Designing a minibinder against a GINS subunit domain-containing protein

The target is a GINS subunit domain-containing protein from the TACK group of archaea, and the sequence used may be just one domain of it.

Target sequence: MDKNKSNSEIELLKRLVKFQLVEVVTNVNLDPIKTATFSLDRKIRDSKIKVPLWLAEELLKDGKVRVSESLFSWLNQVLWKEKAKFDKKGASISKQDDKFYPNIFLIEAALKYDKTLGFDENTITNVKNLIRLIINKRVEAIVRMAESGDTRLFDKLTPEEKVLYKNIRNILENWMEFTGVEEL

The starting binder, a helical protein of 69 residues: MTLEEAIELLDAIPPMPAKDEGDLERGAIVISAIREAEQSENIDENLESLEDDPEFQEAYDYFDKEMKK

Here is the predicted structure of the unmutated complex.
Amino acid sequence: MDKNKSNSEIELLKRLVKFQLVEVVTNVNLDPIKTATFSLDRKIRDSKIKVPLWLAEELLKDGKVRVSESLFSWLNQVLWKEKAKFDKKGASISKQDDKFYPNIFLIEAALKYDKTLGFDENTITNVKNLIRLIINKRVEAIVRMAESGDTRLFDKLTPEEKVLYKNIRNILENWMEFTGVEEL
Amino acid sequence: MTLEEAIELLDAIPPMPAKDEGDLERGAIVISAIREAEQSENIDENLESLEDDPEFQEAYDYFDKEMKK
Repeated sequence: MDKNKSNSEIELLKRLVKFQLVEVVTNVNLDPIKTATFSLDRKIRDSKIKVPLWLAEELLKDGKVRVSESLFSWLNQVLWKEKAKFDKKGASISKQDDKFYPNIFLIEAALKYDKTLGFDENTITNVKNLIRLIINKRVEAIVRMAESGDTRLFDKLTPEEKVLYKNIRNILENWMEFTGVEEL
Repeated sequence: MTLEEAIELLDAIPPMPAKDEGDLERGAIVISAIREAEQSENIDENLESLEDDPEFQEAYDYFDKEMKK
């Protein structure tokens, strides 16, 4: 179990993110949706609604919702915030809100299923590369923090990223115990 | 509960139809408790402590039975 504990915590995190609310816009009238974990009253076409990410993904697949333009404006704002940090040796990141990963995953689902976007292949590729750049730079900072044990930037991590940090830190500490160097 | 029990629960319940408003309350109880445990420093200890919470245990037992139907 301990060898796979970090994988299990990430797997739990993947499920918990699916319950976070994201914003979509209806393409059709929606009948009420009643599940054990979420309830939505009848909605008319072109309504802005907040639904769990798992439901947003299903409604996108069925063509019943679309993402709003504000989602891509939000992504550009994220990039602008992180660009100010990129010129340093991967040592710094910006504080992001709790919707950072849910919104990233919603964008990824929209790129796959939202036919109303009208993006050509170059635009889709550019958005994917932008997401990859942002995530890779944040991972570099998280790994550096875990290596050094320096927690000055810990409050800038999202809840999901704090899980990653703790698991990396744990693995590294166990390795240092294995080597015995700390008893020298 | 264990991490694997929490994962199994969260896989099964998102699309589960509500039979009444009590299901929504049970869903809210289990999701919020597991989320709070995940955000803490020692997730295993905090998940285990949910066994001492009768409100959580009632909701979990309900869904565990529904998953096995």

The site includes a target helix bearing L12, R15, L16 and F19, a strand and loop running from K34 to S39, and the nearby W54 and K166. Every structure and outcome here comes from computational prediction, with nothing measured. Each round makes substitutions in the incumbent, the best design so far, and is compared with it.

Round 1. In terms of predicted binding, is A6G+L10V+M16T+E38D an improvement or a regression? Result: a large regression, so the starting design stays. Binder V10 still meets target R15, L16 and F19, T16 keeps the backbone hydrogen bond to target A36, and D38 still lies against target L12 and L16. Binder I7 and I31 slip off target E11 and T37, respectively. Glycine, valine and aspartate all favor helices less than the residues they replace, which may matter, but no single substitution can be blamed.

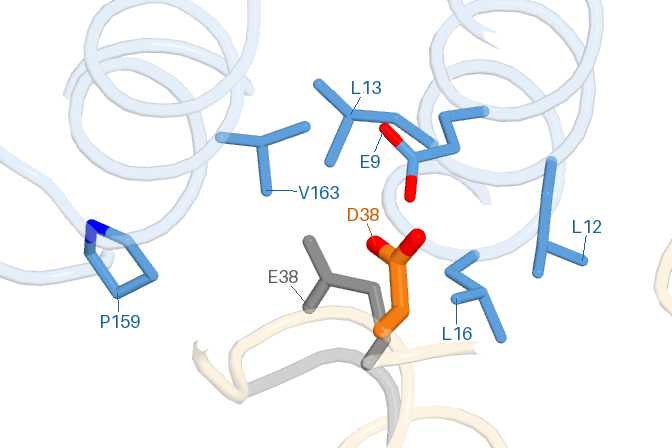
E38D near target L12, L13 and L16, with the old side chain in gray, the new one in orange and target residues in blue. Here and below, any dashes link polar atoms that lie close in one sampled model; the description keeps to bonds found in a majority of the models.

Round 2. How does P15G look for predicted binding? Result: promising, as it improves, and the variant becomes the incumbent. Like the proline, glycine in this binder loop only grazes target T35 and W54, and now T37 too. Nearby, binder I13 gains contact with target F19, and M16 with target A36. Removing the rigid ring probably lets the neighbors settle against the target.

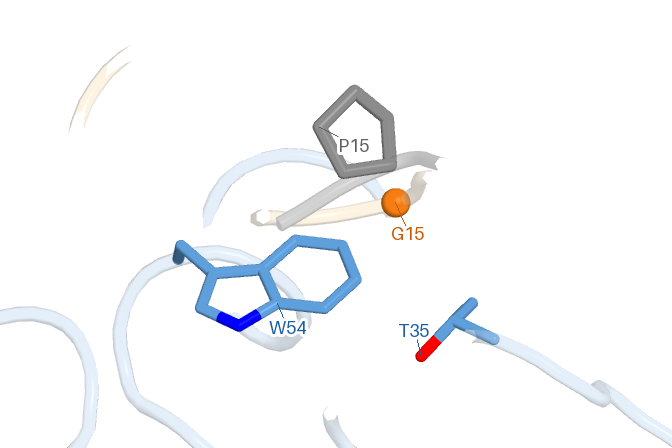
P15G beside target T35 and W54.

Round 3. Is P14Q+A18L expected to make this a better or a worse binder? Result: a better one, and both substitutions are kept. At the end of the first helix, Q14 rests on target F19 and W54 as proline did. In the loop, L18 retains alanine's contacts with target K34 and T35, including the backbone hydrogen bond to K34. Binder L24 gains a backbone bond to target A36, while I13 leaves target F19. A freer backbone or leucine's larger surface could explain the gain.

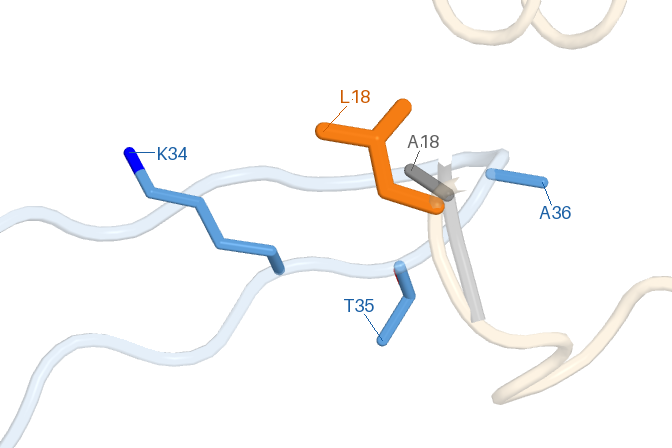
A18L beside target K34, T35 and A36.

Round 4. Does I7K+D11Q make this a better binder in the prediction? Result: no, a far worse one, and it is dropped. In the incumbent's first helix, I7 lies against target S8, E11, L12 and R15, and D11 forms a salt bridge with R15. The variant cannot be placed with confidence, so its contacts are unknown. Plausibly, removing a negative partner of target R15 while putting a positive charge in place of nonpolar packing beside it undermines this patch.

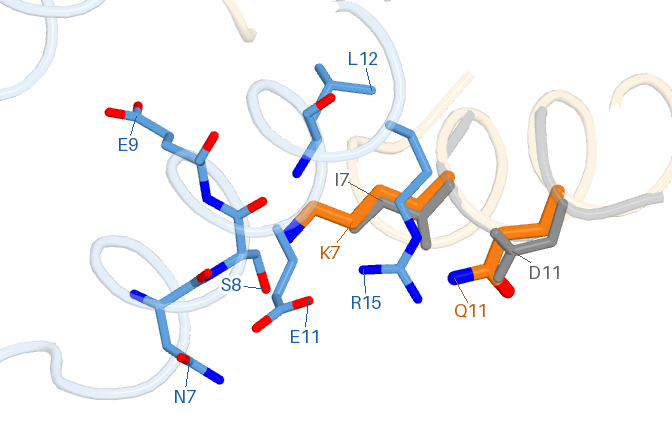
I7K+D11Q laid onto the earlier design's pose, near target S8, E11, L12 and R15.

Round 5. For modelled binding, is L3I+G27S+E38L+N46S an improvement or a regression? Result: an improvement, and all four are carried forward. In the second helix, E38 touches target L12 and L16, whereas L38 also reaches target E9, L13 and V163 and makes a backbone hydrogen bond to K166. Leucine should suit this largely nonpolar patch better than a charge. S27 adds a hydrogen bond to the backbone of target A36 and sits against T37, both of which glycine only brushes. I3 keeps target S8 and L12 but loses E9, and position 46 has no steady contact. Binder Q14 and Q39 also gain hydrogen bonds, to target T37 and P159 respectively. The credit belongs to the set.

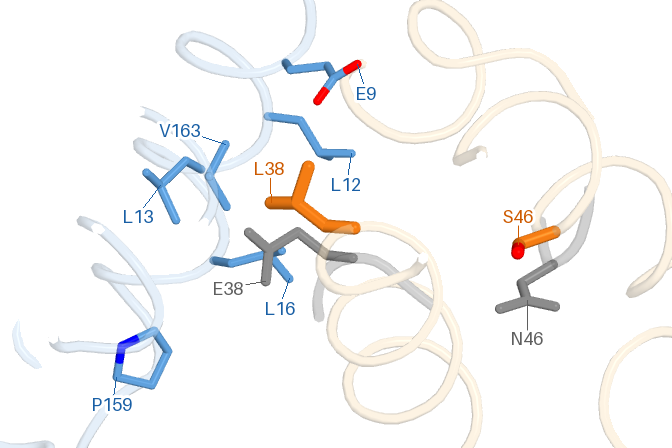
E38L+N46S, with target E9, L12, L13, L16, P159 and V163 drawn.

Round 6. How does E4F+Q14K look for computed binding? Result: unremarkable, with little change, so the incumbent stays. Binder E4 hydrogen-bonds to target S8, while F4 finds no lasting partner. K14 preserves glutamine's contacts with target F19, W54 and T37. The bond to S8 appears dispensable, unless the two effects cancel.

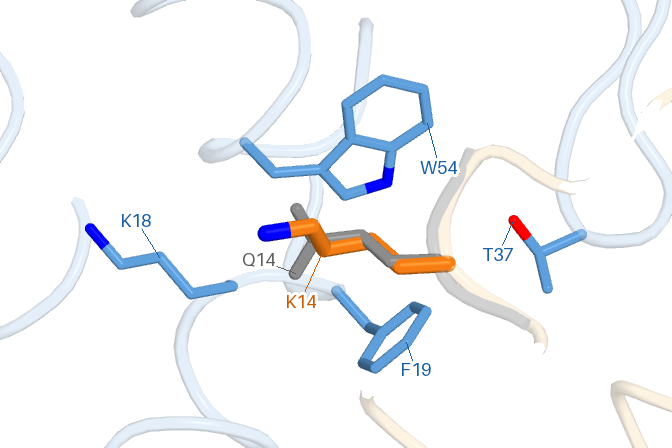
Q14K near target K18, F19, T37 and W54.

Round 7. Would you expect Q14E to give a better or a worse binder? Result: neither; predicted binding stays comparable, and Q14 remains. Glutamate still lies on target F19 and W54, but loses the backbone bond to T37 and approaches the like-charged target E58. Packing by the side chain's carbon stem seems to count for more than the charge at its tip.

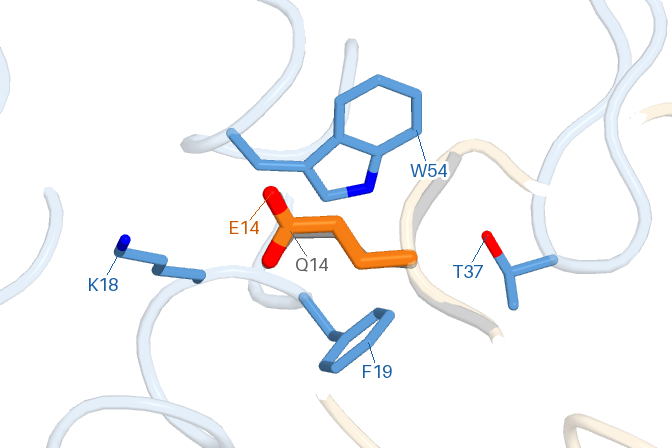
Q14E near target K18, F19, T37 and W54.

Round 8. Does R35K make this a better binder, as modelled? Result: no, it is about the same and is not kept. Arginine in the second helix touches target L16 and hydrogen-bonds to its backbone. Lysine keeps only the packing, suggesting that the bond adds little.

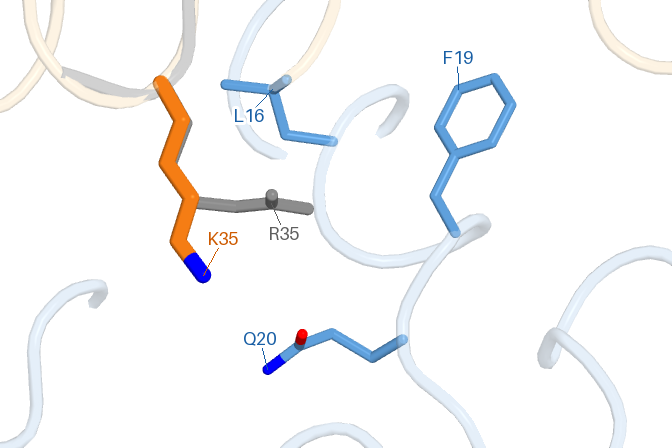
R35K near target L16, F19 and Q20.

Round 9. In predicted binding, is G15D an improvement or a regression? Result: neither; it performs on par, and G15 stays. Aspartate turns a glancing contact with target W54 into a firmer one, but sits near the negative target E58, and binder L24 loses its backbone bond to target A36. These effects may offset each other. The earlier gain here probably owes more to losing proline than to glycine itself.

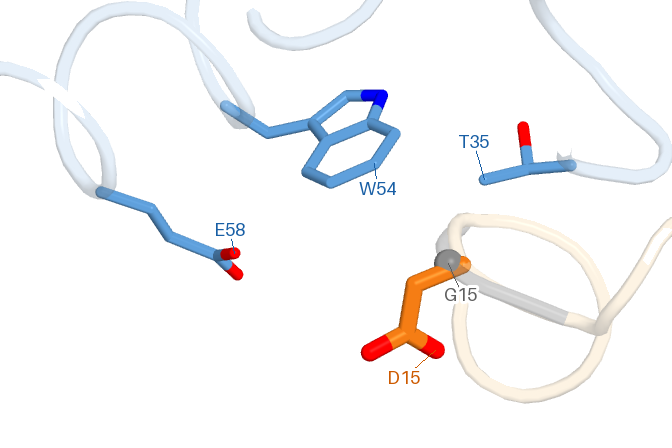
G15D near target T35, W54 and E58.

Round 10. How does P17A+L24F look for modelled binding? Result: poor; it deteriorates sharply, and the pair is discarded. Binder P17 only skims target K34, T35 and A36, whereas A17 lies against target W54. F24 keeps leucine's contacts with target A36, T37 and F38 but loses S39. Binder M16 loses its packing and backbone bond with target A36, and Q14 its bond to target T37, while binder E21 bonds to A36 and L18 reaches W54. The loop appears to rearrange, perhaps from losing proline's bracing or from making room for the aromatic ring.

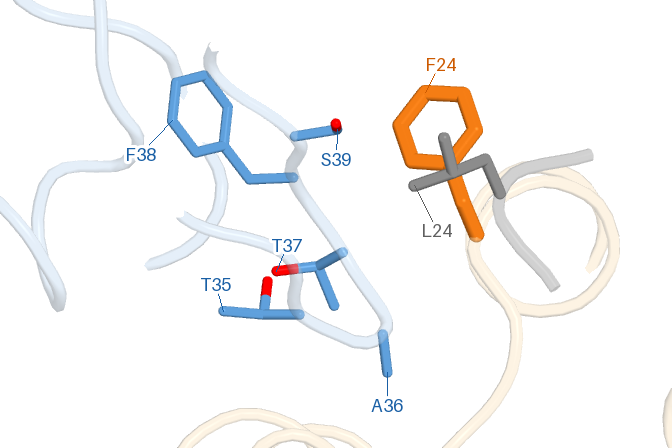
L24F beside target T35, A36, T37, F38 and S39.

Round 11. Is L10M+L38I predicted to give a better or a worse binder? Result: neither, so both leucines stay. Binder M10 covers the same target R15, L16 and F19. I38 loses target E9 but holds L12, L13, L16 and V163, and neighboring binder Q39 leaves target P159. Both positions seem to accept another nonpolar side chain of similar size.

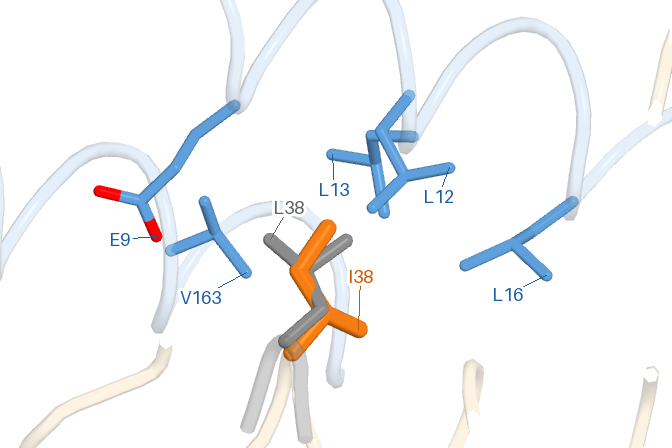
L38I near target E9, L12, L13, L16 and V163.

Round 12. Does I13L+Q14W+D23I+F63L improve predicted binding? Result: no, it worsens it, and none is kept. Binder L13 still touches target T37 and I23 still touches target A36, but L63 loses phenylalanine's contact with A36. W14 keeps target W54 and reaches K18, giving up F19 and the bond to T37. Binder L18 and L24 lose their backbone bonds to target K34 and A36. The fit along this stretch looks disturbed, though this round alone cannot say by which substitution.

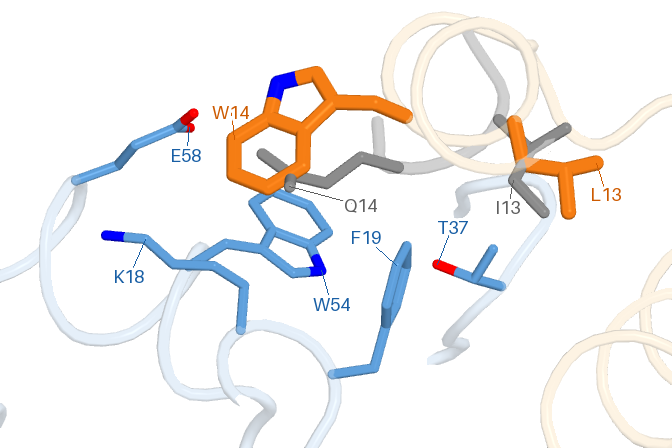
Q14W+I13L near target K18, F19, T37, W54 and E58.

Round 13. For computed binding, is I43V an improvement or a regression? Result: neither, and I43 stays. Both side chains, in the binder's third helix, rest against target E9, so isoleucine's extra carbon seems unnecessary.

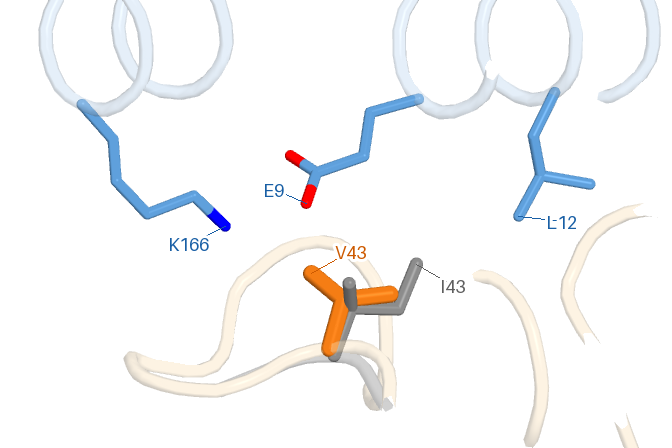
I43V near target E9, L12 and K166.

Round 14. How does Q14W alone look for predicted binding? Result: poor; it declines, and Q14 stays. Tryptophan keeps target F19 and W54 and adds R15 and K18, but the backbone bond to T37 goes, as does binder F63's contact with target A36. Since E14 loses the same bond without penalty, the bulky ring is the likelier cause despite its wider reach. It may also contribute to the decline in round 12.

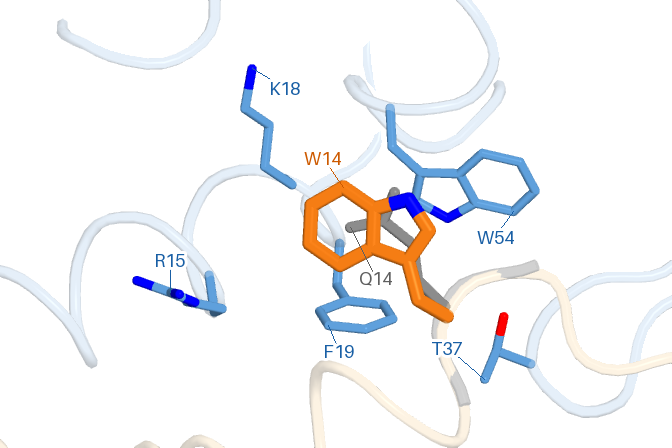
Q14W near target R15, K18, F19, T37 and W54.

Round 15. Is L38M expected to make a better or a worse binder? Result: neither; it stays comparable, and L38 remains. Methionine covers the same target E9, L12, L13, L16 and V163 without the backbone bond to K166. Nonpolar coverage appears to matter more here than that bond or the exact shape.

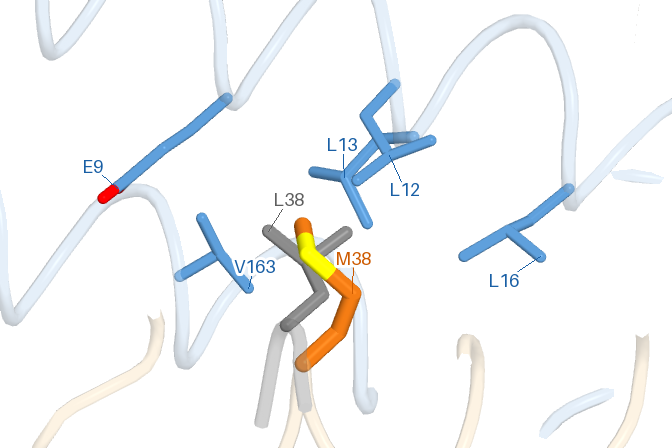
L38M near target E9, L12, L13, L16 and V163.

Round 16. Does I34W make this a better binder in the model? Result: no, it is much the same and is not adopted. Isoleucine in the second helix touches target L12 and L16, while tryptophan touches only L16. The contacts do not explain why this costs so little.

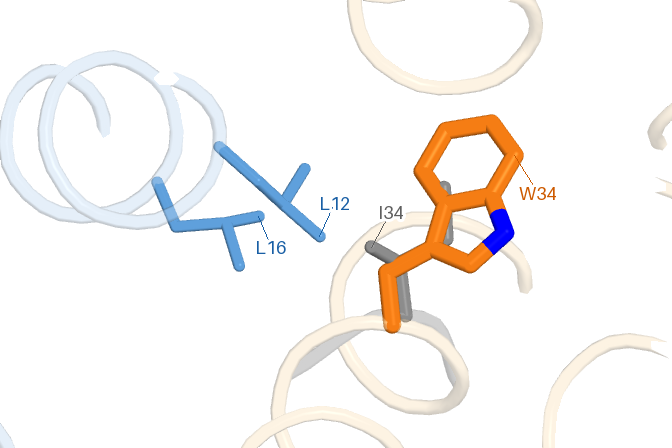
I34W beside target L12 and L16.

The best design comes from round 5 and carries L3I+P14Q+P15G+A18L+G27S+E38L+N46S. It has a confidently modelled interface and is predicted to bind far better than the start.

Final sequence: MTIEEAIELLDAIQGMPLKDEGDLERSAIVISAIREALQSENIDESLESLEDDPEFQEAYDYFDKEMKK

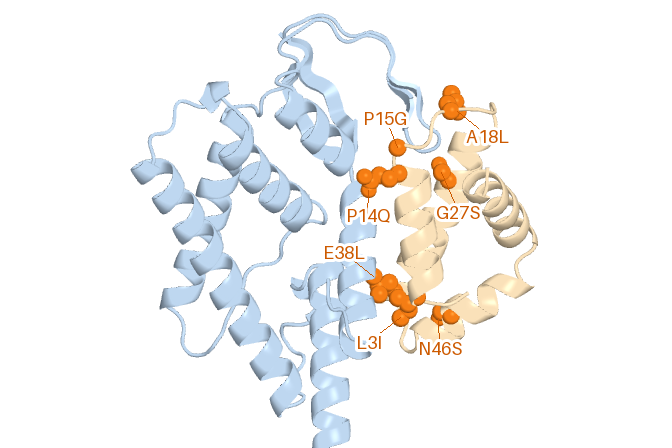
The whole final complex, with the target in pale blue, the binder in pale orange and side chains that differ from the start as orange spheres.

The predictions favor a binder that covers target L12, L16 and F19 with nonpolar side chains, supplied here by binder I3, I7, L10, I31, I34 and L38. Leucine, isoleucine or methionine at binder position 38 extends that cover to target L13 and V163. Beside target R15, they favor keeping nonpolar I7 and acidic D11, which are tested only as a pair.

Along target K34 to S39, the favored designs make backbone hydrogen bonds through binder M16 and L18, with L24 and the small, polar S27 alongside. Binder position 15 does better with glycine or aspartate than proline, and position 14, on target F19 and W54, accepts a slender side chain of either charge or none. The predictions argue against tryptophan at 14, replacing P17 and L24 together with alanine and phenylalanine, and combining several helix-weakening substitutions at the interface.